Single and paired changes in a minibinder against a collagen alpha-1(XII) chain-like target

The starting design was an 81-residue minibinder modelled against a collagen alpha-1(XII) chain-like protein from Eupercaria, possibly a single domain of it. All structures and outcomes here were computed, and none rests on a binding measurement.

Target sequence: PLSAAKNMNVYDETSTTMKVTWGAAEGATGYMMLYRATNATEPQLEQEIRVGGEVTNVQLVQLTPRTAYSISLYALHGEAASDALEGTGVT

Starting design: SLFSERNVVLVTATSAEEAIALLEDLLRRTEDPELRAAIEEVLRILRRSRRPNRPRVITIIFTKDGREYQLQVAIQPRPPQ

Folding the sequences together gives this model.
């Protein structure tokens, strides 16, 4: 089983941004974060962010105000992905 | 201000095929190794995608000389007529 990220924390929310931190996954070569609005009545464009394995913090930008977002974070071990770490944030 | 637009490279395409062509051209014209690596990562993602033309935005965040940069690639198919 591939080591997954842990302990997601969403903080410093503004009307259009939020910051996300997480505990590192042992051996990860990178992380993939997927996020989308969860309270929209229509499908939203899924956003995908990729960062290096040394990174455990990112800021989400250009978000819609007063909107809840579902966040899924995968630790990458080369080409393979761990199980997701799930979280939510609200602008 | 949280992020500067000056640190973002944006590629917008109406299909994965168009995005790949644009990225390949950008790769040929870019000498910066960090940006080249980011471009190559998106190319790998698009070439392996099962549904390559779905609407999506892929962002690669990388560091160059202590500064944070982003490569953003958006696939925005044209609406049906």
């Amino acid at each position: 089983p591939l080591s997954a990220a842990k302990n997601m924390n969403v903080y410093d929310e503004t009307s259009t941004t939020m910051k996300v931190t997480w505990g590192a996954a042992e051996g990860a070569t990178g992380y993939m974060m997927l996020y989308r609005a969860t309270n929209a009545t229509e499908p939203q464009l899924e956003q995908e962010i990729r960062v290096g394995g040394e990174v455990t913090n990112v800021q989400l930008v250009q978000l819609t105000p007063r909107t809840a977002y579902s966040i899924s974070l995968y630790a990458l071990h080369g080409e393979a992905a761990s199980d997701a770490l799930e979280g939510t944030g609200v602008t | 201000s949280l992020f500067s637009e000056r640190n973002v490279v944006l590629v917008t395409a109406t299909s994965a095929e168009e995005a790949i062509a644009l990225l390949e051209d950008l790769l040929r014209r870019t000498e910066d190794p960090e940006l080249r690596a980011a471009i190559e990562e998106v190319l790998r993602i698009l070439r392996r995608s099962r549904r390559p033309n779905r609407p999506r935005v892929i962002t690669i965040i990388f560091t160059k000389d202590g500064r944070e940069y982003q490569l953003q690639v958006a696939i925005q198919p044209r609406p049906p007529q």

The binder laid its second strand alongside a strand of the target. Backbone hydrogen bonds joined binder V57, T59 and I61 to target E48 and R50, and these binder residues also made side-chain contacts with target L45, Q47, I49 and V51. Binder I58 rested against target E48, with which R56 formed a salt bridge, and I60 lay against target R50. From the binder's second helix, I45 touched target R50, E41 formed a salt bridge with it, and R48 paired with target E79. In the binder's loops, P55 met target L45, while L2 and F3 reached target Q59 and V61.

Each mutant was made from, and compared with, the best design up to that point, called the incumbent. Changed positions always belong to the binder.

1. The first change was S to N at position 4, in the N-terminal loop, where the serine had no lasting contact with the target. The mutant was predicted to bind better and became the incumbent. The asparagine made no steady contact either, so the interface offered no explanation. An effect on the loop's own conformation was possible.

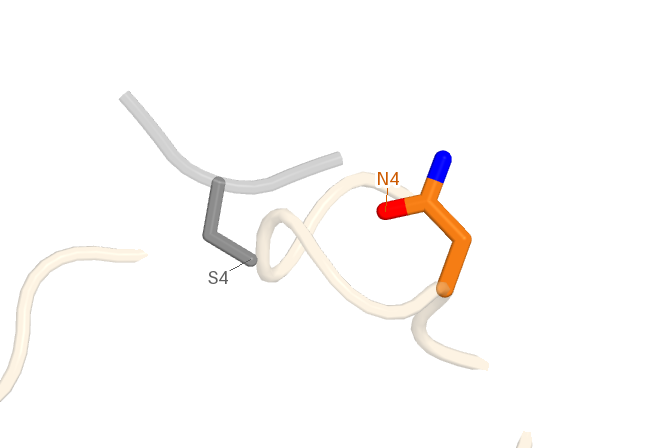
The S to N change at position 4, with the old side chain gray and the new one orange; target residues, blue in these close-ups, are too distant to appear here. Only one of the repeated predictions is pictured each time, with dashes for its possible hydrogen bonds; some don't hold up in repeat predictions, and the text doesn't count them.

2. P to I at position 55 altered the loop leading into the second strand, where the proline only grazed target L45 and E46. Computed binding went down sharply, and the change was discarded. The mutant could not be placed reliably on the target. Proline restricts the backbone, and it may have mattered more for shaping the approach to the paired strand than for anything it touched.

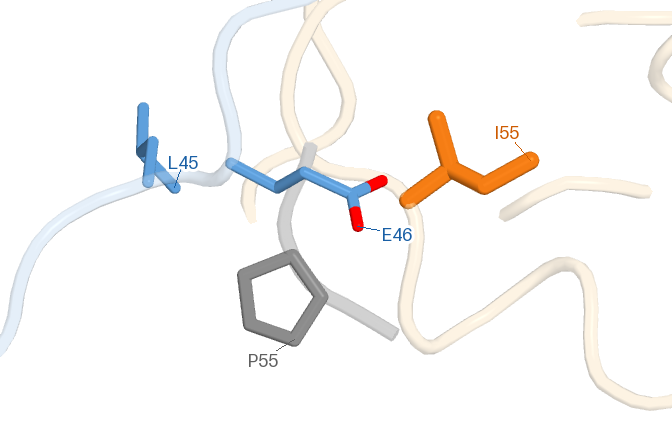
The P to I change at position 55, shown with target L45 and E46.

3. In the second helix, R to Q at position 44 replaced an arginine that formed a salt bridge with target E79 in the incumbent. Predicted affinity was essentially unchanged, and the arginine stayed. The glutamine made a hydrogen bond to the same glutamate, which suggested that a neutral polar partner could serve about as well as a charged one here.

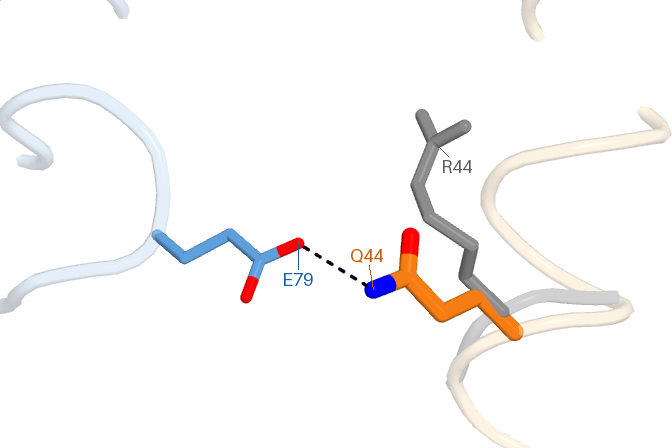
The R to Q change at position 44, shown with target E79.

4. This mutant combined R to N at position 44 with T to W at position 59. R44 had paired with target E79, while T59, in the middle of the second strand, had made backbone hydrogen bonds to target E48 and R50 and touched I49. The calculation strongly disfavored the pair, and neither change was kept. No dependable binding arrangement emerged. Since position 44 had tolerated glutamine, the likelier cause was a bulky indole crowding the paired strands, although neither change was tested alone.

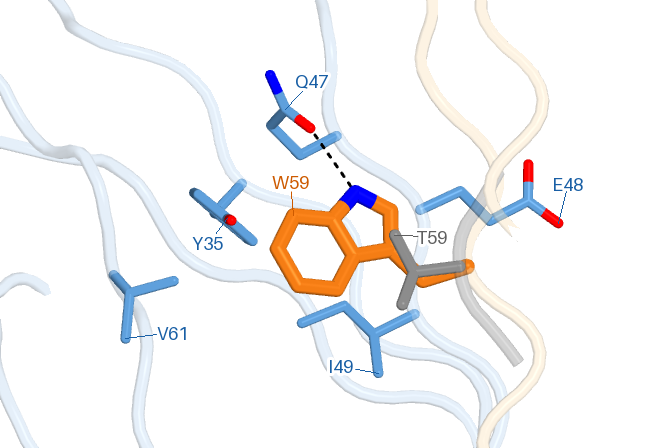
The T to W change at position 59, shown with target Y35, Q47, E48, I49 and V61.

5. I to Y at position 45 exchanged a residue of the second helix that lay against target R50. The predicted effect was strongly negative, and the incumbent stood. The tyrosine contacted and hydrogen-bonded to target E48 in place of R50. Its long aromatic side chain may have fitted poorly beside the arginine, and the new hydrogen bond apparently did not compensate.

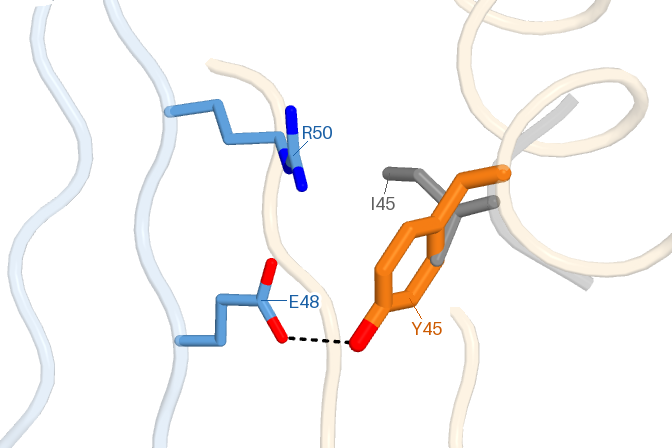
The I to Y change at position 45, shown with target E48 and R50.

6. R to G at position 56 removed a side chain at the start of the second strand that formed salt bridges with target E46 and E48. The mutant was predicted to bind far worse and was set aside. Its position on the target was uncertain. Glycine left nothing to meet these acidic residues and also tends to destabilize strands, so either effect could have contributed.

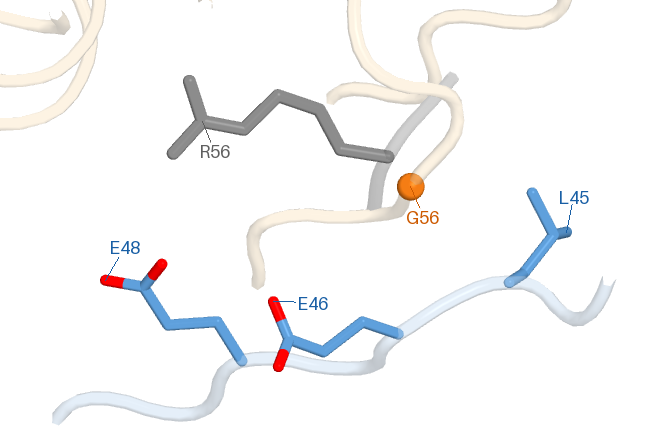
The R to G change at position 56, shown with target L45, E46 and E48.

7. E to Q at position 41 was paired with I to Y at position 60. Both original residues engaged target R50, the glutamate through a salt bridge from the helix and the isoleucine through direct contact from the strand. Predicted affinity was much lower, and both changes were dropped. The model gave no trustworthy placement. Loss of the complementary charge and crowding by the tyrosine were both plausible, and this mutant could not separate them.

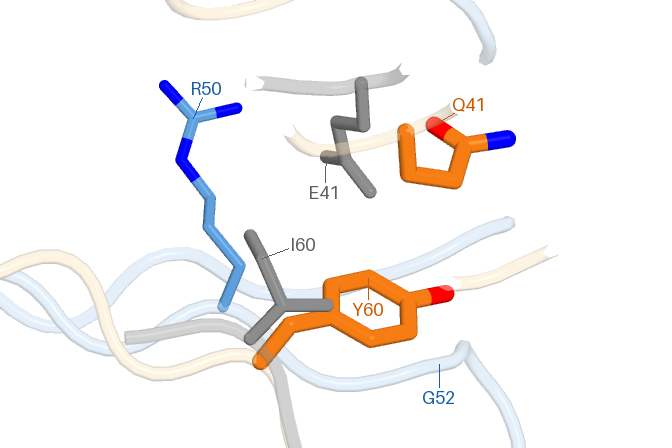
The I to Y change at position 60 and the E to Q change at position 41, shown with target R50 and G52.

8. R to H at position 54 affected a loop residue, just ahead of the second strand, that formed a salt bridge with target E46. Computed binding went up, and the mutant became the incumbent. The histidine rested against E46, and neighbouring binder P55 gained a backbone hydrogen bond to that same residue. The compact ring may have let the loop settle closer to the target, outweighing the lost charge pair.

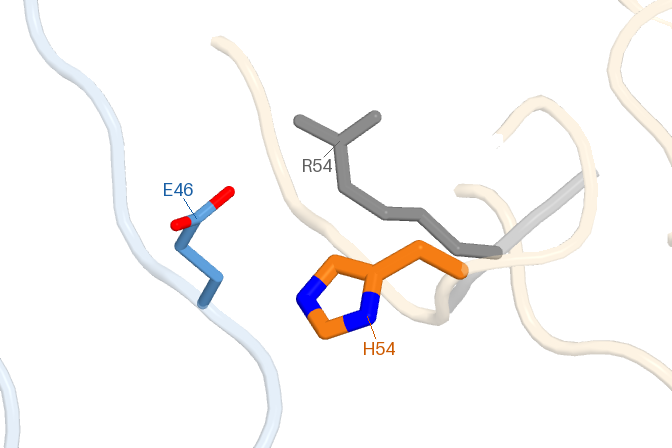
The R to H change at position 54, shown with target E46.

9. Two isoleucines that lay against target R50 were replaced together, by I to H at position 45 in the helix and I to V at position 60 in the strand. The calculation favored this mutant, and both changes were carried forward. H45 stayed against R50 and added a hydrogen bond to it, and V60 also kept its contact. Elsewhere, binder P55 lost its backbone bond to target E46, and binder T59 lost touch with target I49. Histidine is shorter than the tyrosine tried earlier and, when neutral, can accept a hydrogen bond from arginine. The smaller valine may have made room for it, but the gain could not be assigned to either change alone.

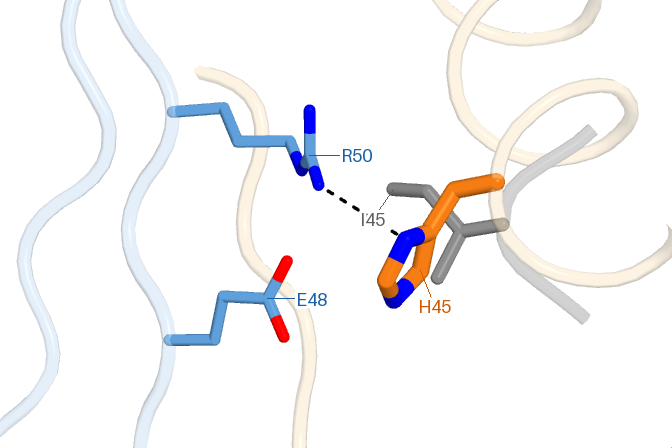
The I to H change at position 45, shown with target E48 and R50.

10. T to N at position 63 altered a residue farther along the second strand that had no persistent target contact. The predicted effect was about neutral, and the threonine was retained. The asparagine likewise found no steady partner, consistent with this position lying beyond the paired stretch.

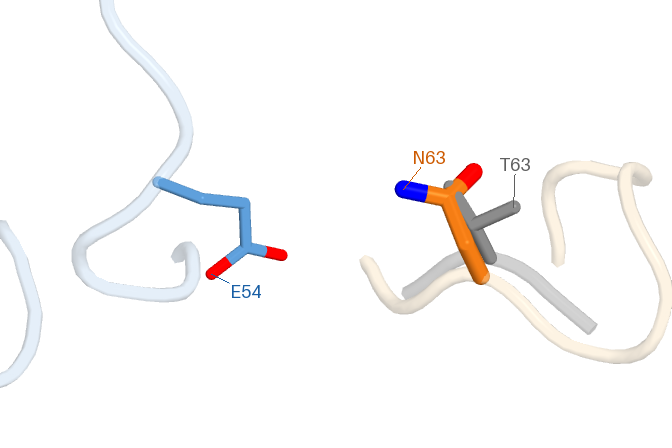
The T to N change at position 63, shown with target E54.

11. S to D at position 49 introduced a negative charge in the loop after the second helix, where the serine did not steadily touch the target. The calculation heavily disfavored the mutant, leaving the incumbent in place. The aspartate made no lasting contact itself, yet binder H54 and R56 both ceased to rest against target E46. The effect therefore seemed indirect. The charge may have reshaped the arginine-rich loop or been repelled by the acidic target surface.

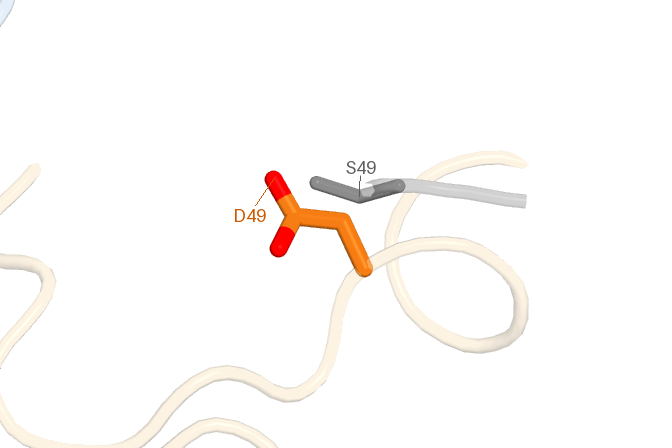
The S to D change at position 49, with no target residue near enough to be drawn.

12. I to E at position 61 replaced a strand residue whose side chain lay against target I49 and V51 and whose backbone hydrogen-bonded to target R50. Computed binding fell steeply, and the isoleucine was kept. The mutant had no well-defined position on the target. A carboxylate against these nonpolar residues would give up both hydrophobic contact and its own hydration, which probably undermined this end of the strand pairing.

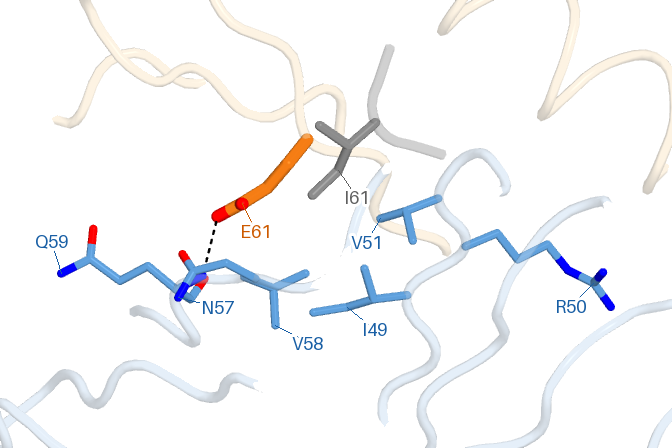
The I to E change at position 61, shown with target I49, R50, V51, N57, V58 and Q59.

13. S to D at position 1 was combined with S to D at position 49. Neither loop serine had a steady target contact. The mutant was predicted to bind much worse and was not adopted. Neither aspartate engaged the target. Binder H54 gained a hydrogen bond to target E46, but H54 and R56 no longer nestled against that residue, and binder V57 parted from target Q47. Because D49 alone had caused a large predicted loss, it could account for this result, and D1 provided no evident rescue.

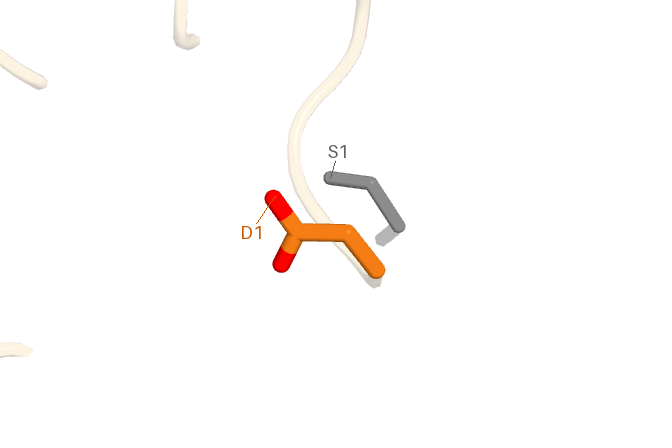
The S to D change at position 1, with no target residue within drawing range.

14. R to N at position 48 removed an arginine in the second helix that formed a salt bridge with target E79. Computed binding hardly moved, and the incumbent was unchanged. The asparagine had no lasting target contact, so this salt bridge appeared dispensable, perhaps because binder R44 was also available to pair with E79.

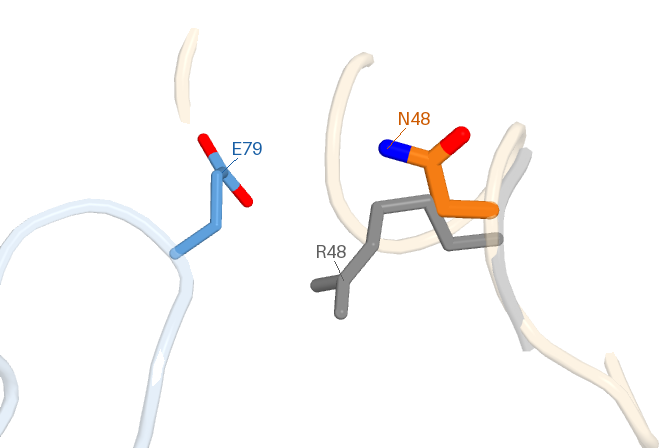
The R to N change at position 48, shown with target E79.

15. H to K at position 54 replaced the loop histidine that rested against target E46. Predicted affinity was far lower, and the histidine remained. The lysine only brushed E46, and binder V57 lost contact with target Q47, although binder T59 regained contact with target I49. Arginine and lysine had now both fared worse than histidine, suggesting that the fit of the ring mattered more here than a positive charge facing the glutamate.

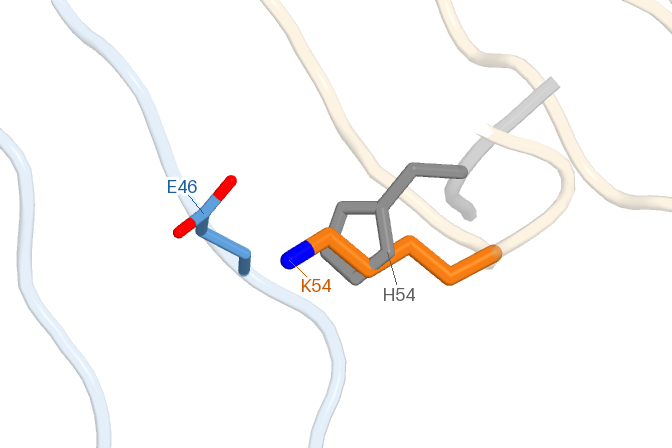
The H to K change at position 54, shown with target E46.

16. N to G at position 7, in the first strand, was combined with T to N at position 63, in the second. Neither original residue touched the target consistently. The mutant was predicted to bind about as well as the incumbent, and neither change was taken up. Both new residues also lacked steady contacts, in keeping with the neutral result for N63 alone.

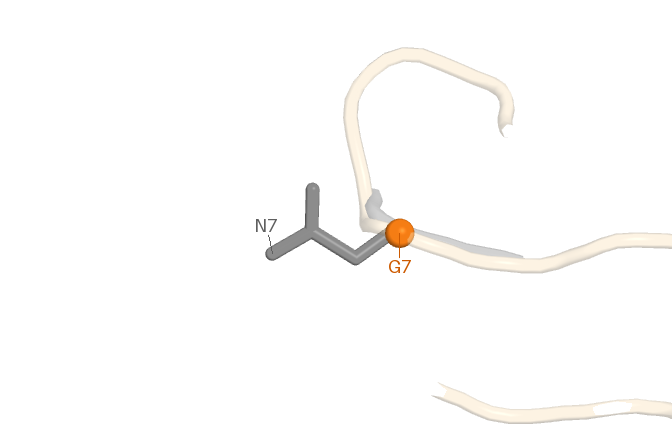
The N to G change at position 7, with no target residue close enough to show.

17. I to L at position 58 and V to A at position 60 altered one face of the second strand, where I58 had rested on target E48 and V60 on target R50. The predicted effect was large and negative, and both changes were rejected. The binder adopted a different pose, with L58 against target L45 and Q47 and A60 only skimming P43, Q44 and L45. Both changes removed beta-branched side chains, which favor strand conformations, and alanine offered less surface to R50. Either could have let the strand slip.

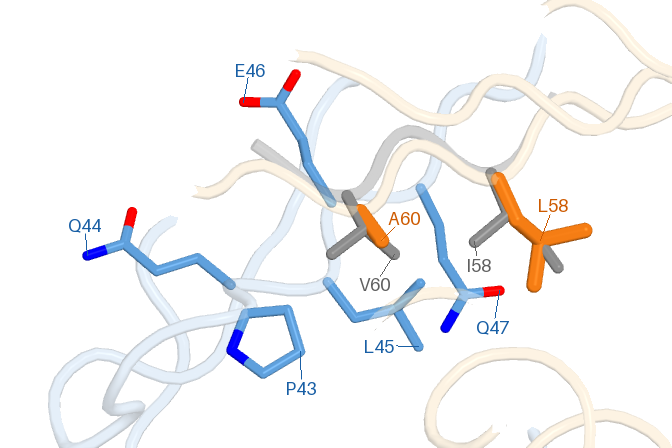
The I to L change at position 58 and the V to A change at position 60, shown with target P43, Q44, L45, E46 and Q47.

The best design overall was mutant 9, which carried S to N at position 4, I to H at position 45, R to H at position 54 and I to V at position 60. It was predicted to bind far better than the starting design, and its interface was modelled with confidence.

Final design: SLFNERNVVLVTATSAEEAIALLEDLLRRTEDPELRAAIEEVLRHLRRSRRPNHPRVITVIFTKDGREYQLQVAIQPRPPQ

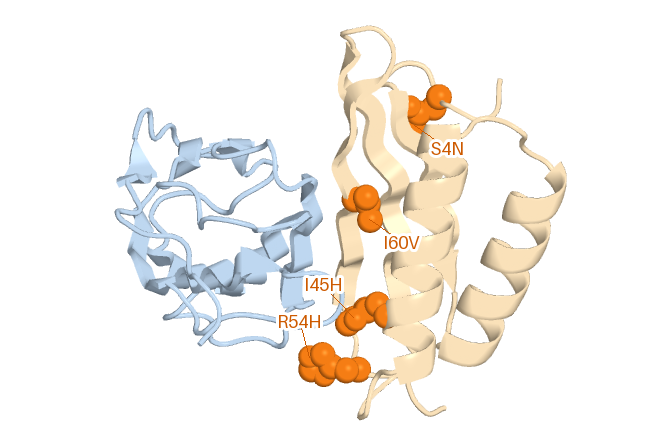
The whole final complex, with the target pale blue, the binder pale orange and the side chains that differ from the start as orange spheres.

Taken together, the predictions favored a binder that paired a strand with target E46 to R50, through backbone hydrogen bonds from binder V57, T59 and I61. Beta-branched side chains suited positions 57 to 61, with hydrophobic I61 covering target I49 and V51, and V57 and Q76 lying against target L45. Target R50 was best served by an acidic residue at 41, histidine at 45 and valine at 60, though their individual shares were unresolved. Near target E46, the predictions favored histidine at 54, proline at 55 and arginine at 56. The salt bridges to target E79 could each be given up singly, and positions 7 and 63 tolerated the changes tried. Asparagine at 4 was favored for no visible reason.

The predictions argued against acidic residues at 49 or 61, tyrosine at 45, lysine at 54, isoleucine at 55 and glycine at 56. On the evidence of paired changes only, they also cautioned against large aromatic residues at 59 or 60 and against losing beta-branching at 58 and 60 together.